Client: The target is holo-ACP synthase from Pseudoclavibacter alba: MDTAPANLAGIGVDTVELSRFAAVLDGTPRFLERVFAPGERGLSCRSLAARLAAREAAIKAIGGLDGLTLLDLEVVREPSGAPRFARGERLDAVLASRGIGALHLSLSHDGNQAIAFVVAEWAKS

The starting nanobody, numbered sequentially, is: DVQLQASGGGSVQAGGSLRLSCVASQNDILIVTMGWYRQVPGSQRERVALIGFNSIRYAGSVEGRFTISRDNAKNSIYLQMNNLKPEDSAVYYCRAIGDGDYWGQGTQVTVSS

A model of the two together, with the target as the first chain:
Amino acid sequence: MDTAPANLAGIGVDTVELSRFAAVLDGTPRFLERVFAPGERGLSCRSLAARLAAREAAIKAIGGLDGLTLLDLEVVREPSGAPRFARGERLDAVLASRGIGALHLSLSHDGNQAIAFVVAEWAKS
Amino acid sequence: DVQLQASGGGSVQAGGSLRLSCVASQNDILIVTMGWYRQVPGSQRERVALIGFNSIRYAGSVEGRFTISRDNAKNSIYLQMNNLKPEDSAVYYCRAIGDGDYWGQGTQVTVSS
């Protein structure tokens, strides 16, 4: 049985422990500016933890960060509240160069954990 | 510049073990994800293992045999490689991703039958 979807380019899952993340935010100089885009920096510790998980899951799903920075993996919310990666020139260019047409993102919290799940799809040719 | 120092390579017979180490030279860099990659001459560099904030991912070909670990106090990662096969022979590179994308020098692993 063929279990591999024709269009799936990659999957990434990651978690961030909230209490440990809070300690890192407090104890690491300029962590907020070095990891998160300006539009994210006012968010709660809980929301930021999920956005770090999203970045790490995306790195796994797309096979690395080459050509991107962590700031390029900004998470925004649709009017529905659904999270997605913001599309900018650098992200679009890198995804295109790797043949990736879409990134899908889901975030959740459970107790002391933030969880992110990313699916990358090949671009249609 | 940031320097990653990879060590622990060598020659071993099939079925044997090696432990690779990678240490970042500066404490002022932000590191979010670290990992190990390997390359055989004439091939693309392939991902072997990644370790993030809380999570770990392995290539299917090494899962169950290799274990990545991280020591945040020392800015170090390690790769314990057990039950080595001739197919594991390669130059192994460590990588750190954070406020930049940093690569170490390679360390040769040679597994003979």

Consultant: All structures and effects here are computed predictions, and real binding may differ.

Client: What would you expect N54S with S55G to do to binding strength? In the binder's CDR2, Asn54 lies along target Thr15, Val16 and Glu17 and hydrogen-bonds to Arg20 and Gln113. Ser55 hydrogen-bonds to target Asp14 and Lys60.

Consultant: Probably weaken it greatly. The model finds no convincing bound arrangement. Serine is shorter than asparagine and glycine has no hydroxyl, so the loop may lose its polar attachments.

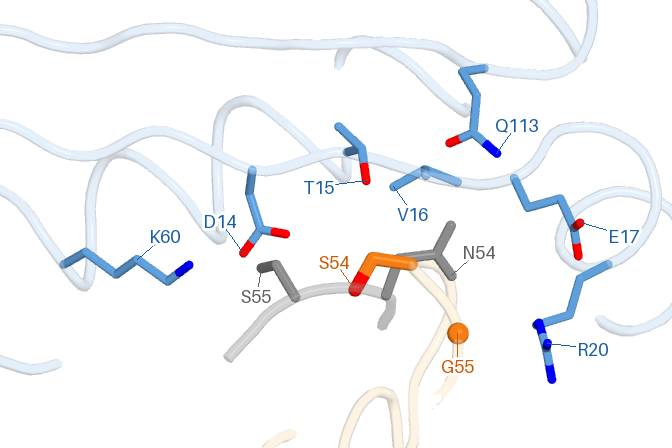
N54S and S55G near target Asp14, Arg20, Lys60 and Gln113, with old side chains gray, new ones orange and target residues blue. Dashes in these pictures mark polar contacts in a single prediction; the text counts only contacts that most of the models share.

Client: Would you expect F53H with N54Q to help the binder engage? Beside Asn54, Phe53 nestles among target Val16, Arg20, Phe21, Val24 and Leu52, its backbone hydrogen-bonding to Arg20 and Glu56.

Consultant: No, it should hinder engagement severely, and the placement becomes unreliable. Histidine may be too polar for that largely hydrophobic pocket, though the two mutations can't be judged separately here.

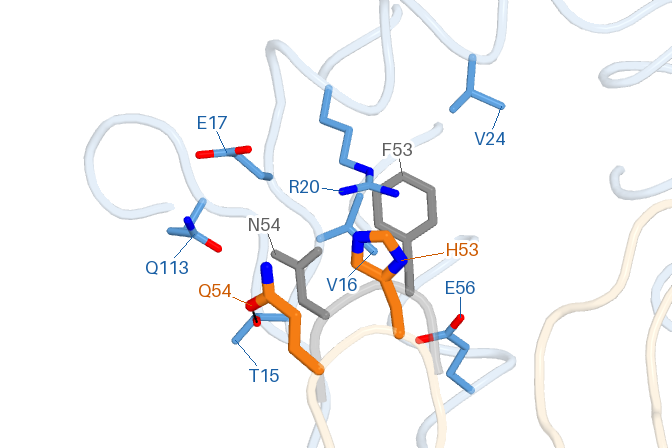
F53H and N54Q with target Val16, Glu17, Arg20 and Val24.

Client: Give me the expected outcome of D101I. Asp101, in CDR3, sits near the like-charged target Asp66.

Consultant: Likely much impaired relative to the working design, with no dependable docking. Removing a repulsion ought to help, so the contacts don't explain this result.

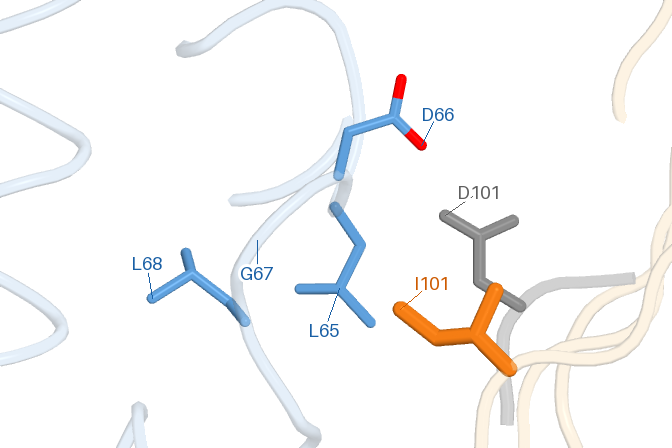
D101I beside target Leu65, Asp66 and Leu68.

Client: Does F53Y alone retain less affinity than the working design? It adds a hydroxyl to the ring beside target Phe21 and Leu52.

Consultant: Yes, far less is predicted, and the complex is uncertain. The pocket may lack room or a hydrogen-bonding partner for that hydroxyl.

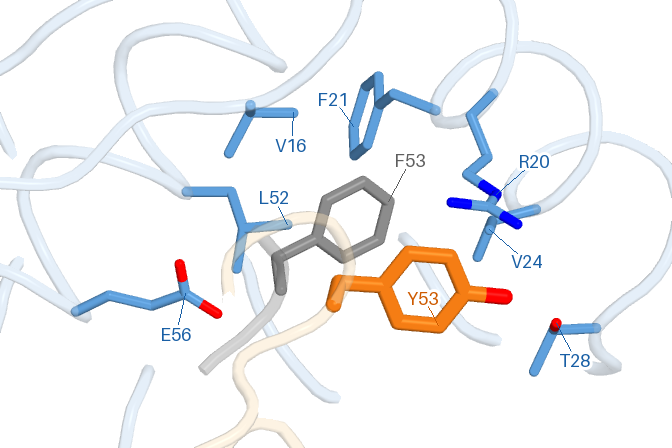
F53Y among target Val16, Phe21, Val24 and Leu52.

Client: Tell me whether F53L, replacing that same pocket-bound ring, affects binding.

Consultant: It seems to: predicted binding weakens sharply, with no settled binding mode. Leucine is hydrophobic too, so the pocket probably needs phenylalanine's size or flat shape as well.

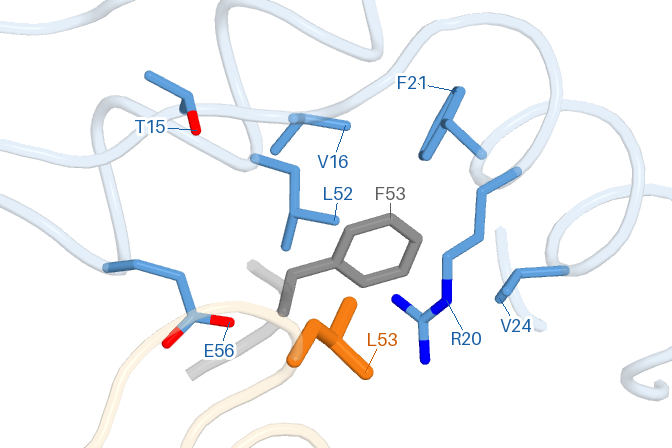
F53L among target Val16, Phe21, Val24 and Leu52.

Client: Suppose someone swapped in F53I, putting isoleucine where the ring meets target Val16 and Val24. Would that be an upgrade?

Consultant: No, a large predicted downgrade, again without a credible fit. Isoleucine branches near the backbone and presumably can't fill the ring's space either.

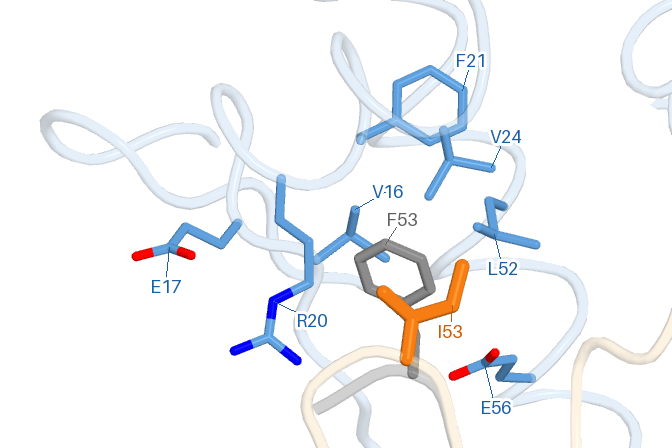
F53I with target Val16, Arg20, Phe21 and Leu52.

Client: What should T33R with D99Y do to binding? Thr33 in CDR1 grazes target Glu56, and Asp99 in CDR3 forms a salt bridge with target Arg34.

Consultant: Probably weaken it a great deal; the binder can't be placed with confidence. Tyrosine can't keep the salt bridge, and arginine may be too bulky despite the nearby acid. Either could be responsible.

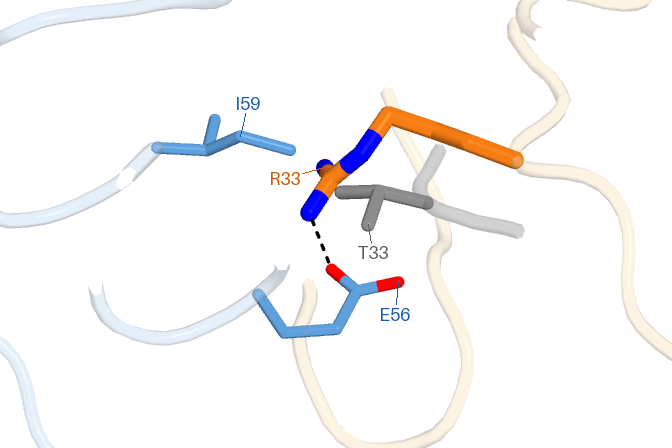
T33R near target Glu56 and Ile59.

Client: Would F53D with R57I help engagement? Phe53 occupies its pocket, while Arg57 in CDR2 rests against target Lys60.

Consultant: No, it should hinder it badly, leaving no trustworthy complex. Burying a short, charged aspartate among hydrophobic residues is probably costly, which obscures any effect of R57I.

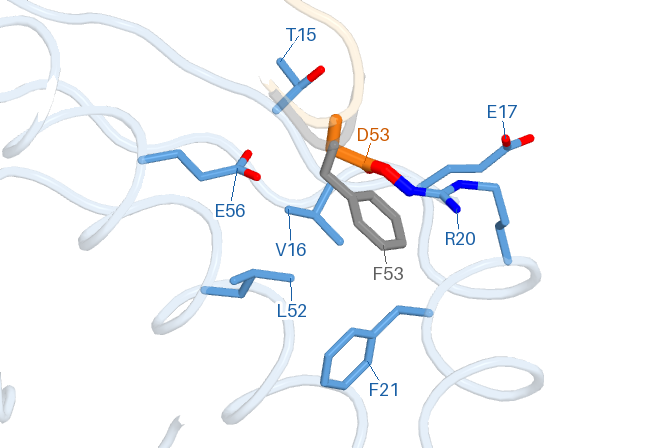
F53D with target Val16, Arg20, Phe21 and Leu52.

Client: Report the expected outcome of F53E with D99Y, which replace the pocket ring and the acid paired with target Arg34.

Consultant: Likely far below the working design, with the binder's position unresolved. Glutamate might reach target Arg20, but that seems unlikely to repay losing both the ring and the salt bridge.

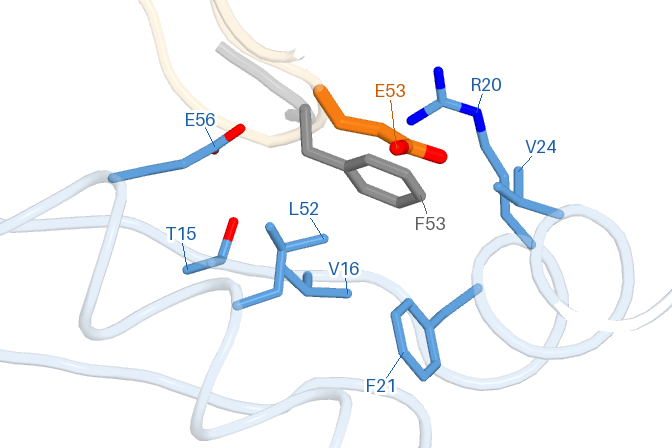
F53E, laid onto the earlier design's pose, with target Arg20, Phe21 and Leu52.

Client: Does a mutant with L50T, F53L, S55K and G98A retain less affinity? Leu50 brushes target Lys60, Phe53 fills the pocket, Ser55 bonds to target Asp14 and Lys60, and Gly98 skims target Leu70.

Consultant: Yes, much less by the prediction, and no reliable complex emerges. F53L does that alone, so this says little about the others. The starting sequence remains the working design.

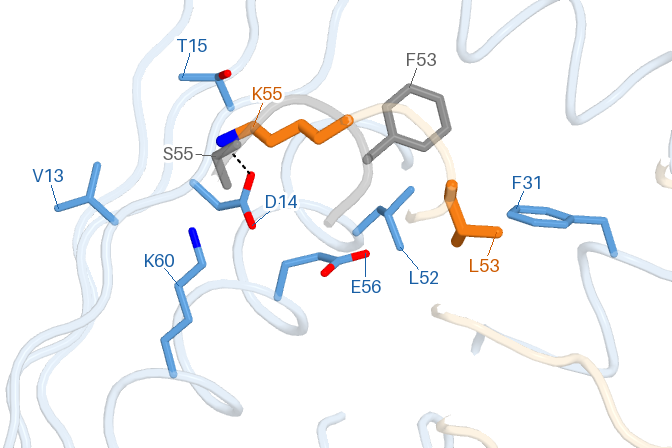
F53L and S55K near target Asp14, Leu52, Glu56 and Lys60.

Client: Tell me whether I97L affects binding. Ile97 in CDR3 leans on target Ile59 and Leu65.

Consultant: It seems to: modelled binding improves, and I97L enters the working design. Leu97 keeps target Leu65 but leaves Ile59, and the binder shifts. Its Asp1 gains salt bridges to target Arg30 and Arg34, and its Ile29 meets Arg34. Binder Asp28 loses a backbone bond to Arg34, Leu30 leaves that arginine, and Asn54 loses its packing against target Thr15. Moving the side chain's branch outward may let the whole binder seat better.

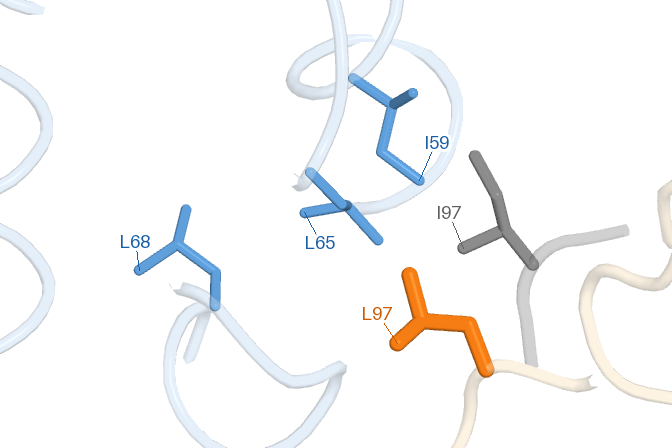
I97L beside target Ile59, Leu65 and Leu68.

Client: Suppose someone swapped in G52A, R57Q, G98Y and G100E. An upgrade? Gly52, Arg57 and Gly100 lightly touch target Glu56, Lys60 and Thr69, respectively, and Gly98 shares a backbone hydrogen bond with target Leu70.

Consultant: No, a predicted downgrade. Ala52 presses against target Glu56, and Tyr98 contacts and hydrogen-bonds to target Arg34, while Gln57 and Glu100 stay marginal. But position 98 loses its Leu70 bond, binder Asp99 loses its backbone bond to Arg34, and Asp1 loses its salt bridges. Binder Asp101 also nears target Asp66. The added bulk may displace CDR3, though no single mutation can be blamed.

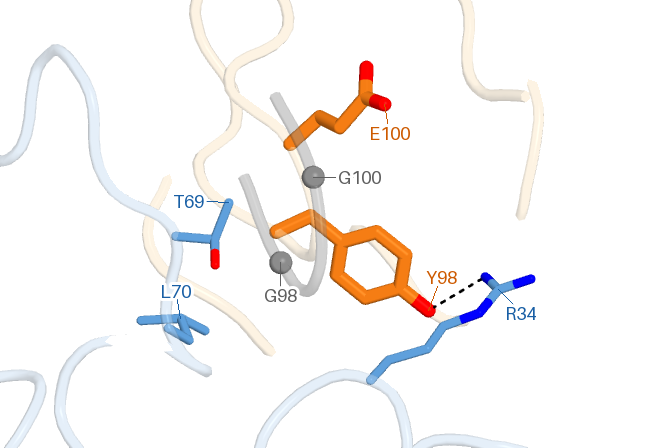
G98Y and G100E with target Arg34, Thr69 and Leu70.

Client: What would N54Q with G98A do to binding strength? Asn54 now hydrogen-bonds to target Arg20 and the Thr15 backbone, and Gly98 has its backbone bond to target Leu70.

Consultant: Probably strengthen it, so both join I97L in the working design. Gln54 gives up target Arg20 but bonds to Thr15 and the backbones of Thr15 and Glu17, lying against Val16 and Glu17. Ala98 keeps the Leu70 bond and adds contact with target Arg34, although binder Asp1 loses Arg30. Glutamine's reach seems to suit this strand, and a methyl may fit without disturbing CDR3. The credit can't be divided, but both mutations earlier accompanied a Phe53 replacement, which may have masked their value.

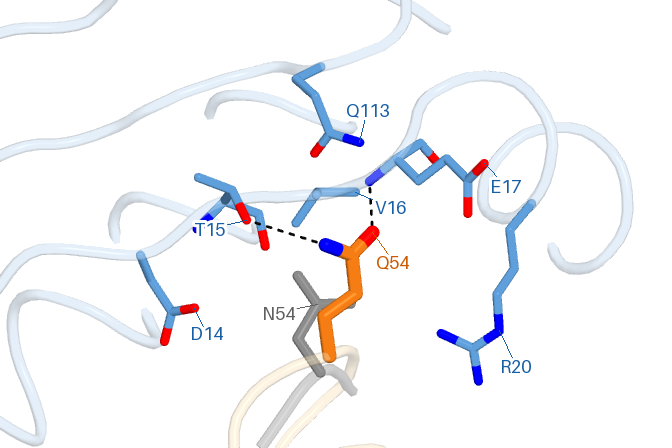
N54Q with target Thr15, Val16, Glu17 and Arg20.

Client: Would Q26E, F53V, L97S and D101Q together help engagement? Gln26 skirts target Arg30 and Arg34, Phe53 holds the pocket, Leu97 lies against target Leu65 and Leu70, and Asp101 grazes target Leu68 and Thr69.

Consultant: No, they should hinder it greatly, and the model offers no firm placement. Shrinking both hydrophobic anchors, Phe53 and Leu97, is a plausible cause, though neither is tested alone here.

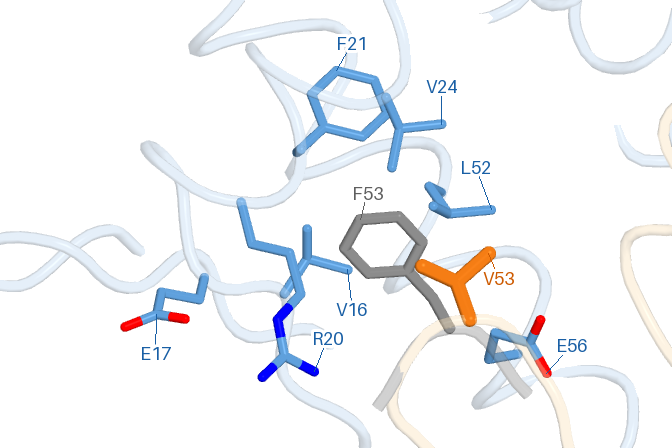
F53V among target Val16, Phe21, Val24 and Leu52.

Client: Report the expected outcome of F53Y on the current working design, where Phe53 still contacts target Val16, Arg20, Phe21, Val24 and Leu52.

Consultant: Likely impaired, though less drastically than before. Tyr53 stays at the pocket and leans on target Glu56, but loses Phe21, Val24 and the backbone bond to Glu56. Binder Gln54 loses some hold on target Thr15 and Glu17, and Leu97 leaves target Leu70. New salt bridges from binder Asp1 and Asp28 to target Arg30 don't compensate. The hydroxyl probably keeps the ring from seating properly.

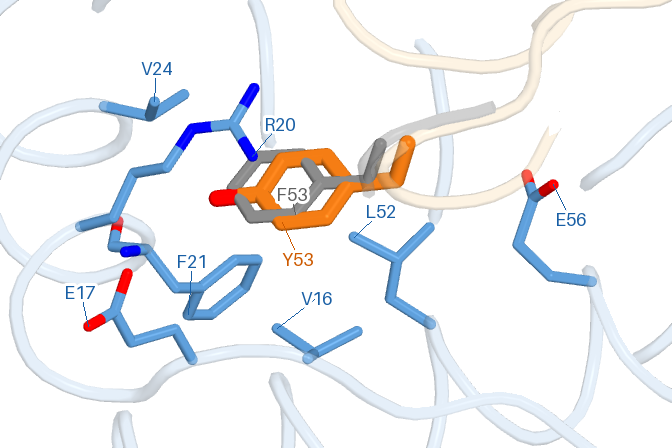
F53Y with target Arg20, Phe21, Val24 and Glu56.

Client: Does the mutant with I29D, L30F, T33V and R57E retain less affinity? Ile29 lies against target Arg30 and Arg34, Leu30 touches target Val24, Thr33 hydrogen-bonds to target Glu56, and Arg57 rests on target Lys60.

Consultant: No, it is predicted to hold more, and it becomes the working design. Phe30 spans target Val24 and Phe31, Val33 trades the hydrogen bond for contact with target Leu70, and Glu57 stays against Lys60. Asp29 only brushes target Thr28 and Pro29. Binder Val32 moves from target Phe31 to Leu52, Asp1 regains Arg30, and Gln54 settles against Thr15. Fuller hydrophobic contact and an acid beside the lysine could both help, but none of the mutations is isolated.

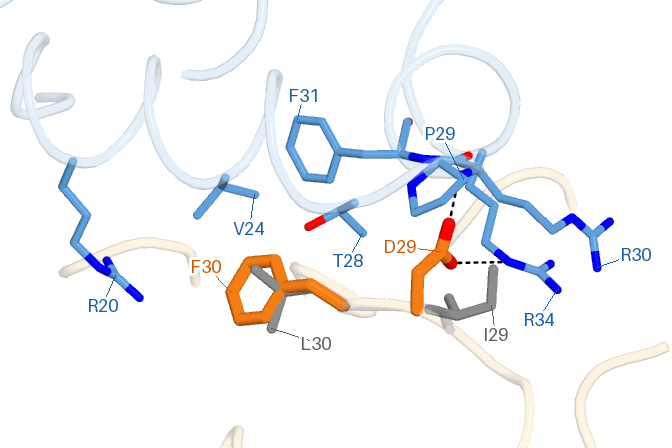
L30F and I29D with target Val24, Thr28, Pro29 and Phe31.

Client: Tell me whether D28Y, I31V, V32I and D99T affect binding. Asp28 forms a salt bridge with target Arg34, which Ile31 grazes, and Val32 touches target Leu52. Asp99 holds Arg34 by a salt bridge and a backbone bond, and touches target Leu71.

Consultant: They seem to: predicted binding weakens sharply. Tyr28 and Val31 make no lasting contact, and Thr99 merely leans on target Arg34. Ile32 reaches target Phe31, Leu52 and Leu70, but binder Phe30 loses Val24 and Asp1 loses its salt bridges. Stripping the acids from around Arg34 probably outweighs the added packing, though the mutations come as a set.

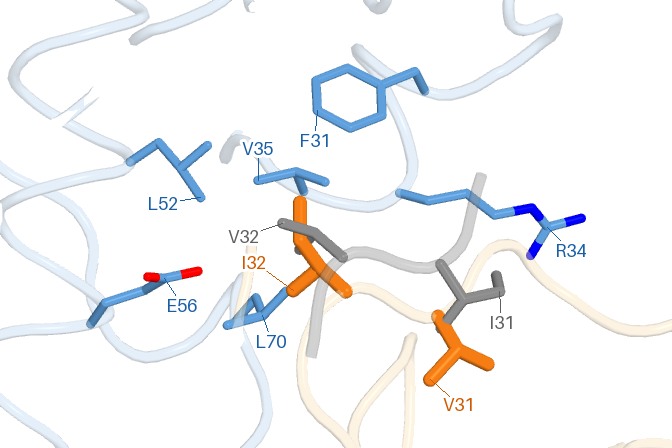
V32I and I31V with target Phe31, Arg34, Leu52 and Leu70.

Client: Which design comes out best overall?

Consultant: The one carrying I29D, L30F, T33V, N54Q, R57E, I97L and G98A. It is predicted to bind far better than the start, with a confidently modelled interface.

Its sequence is: DVQLQASGGGSVQAGGSLRLSCVASQNDDFIVVMGWYRQVPGSQRERVALIGFQSIEYAGSVEGRFTISRDNAKNSIYLQMNNLKPEDSAVYYCRALADGDYWGQGTQVTVSS

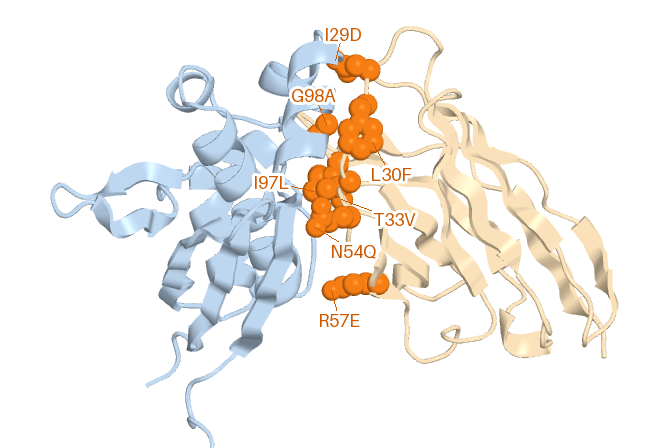
The final complex, with the target pale blue, the binder pale orange and side chains that differ from the start as orange spheres.

Client: What does this target want from a binder?

Consultant: The predictions favor phenylalanine at binder position 53, in the pocket of target Val16, Arg20, Phe21, Val24 and Leu52. Tyrosine, leucine and isoleucine each do worse there as single mutations. They also favor leucine over isoleucine at 97, against target Leu65 and Leu70.

The remaining preferences rest on combined mutations or modelled contacts. Binder Gln54 and Ser55 supply hydrogen bonds along the target strand from Asp14 to Glu17. Hydrophobic Phe30, Val32 and Val33 cover target Val24, Phe31, Leu52 and Leu70. Acids at binder positions 1, 28 and 99 pair with target Arg34, binder Arg95 pairs with target Asp66, and a small alanine at 98 preserves the backbone bond to Leu70.

The predictions argue against replacing Phe53, trimming positions 54 and 55 together, crowding CDR3 with bulky side chains, or removing the acids around target Arg34.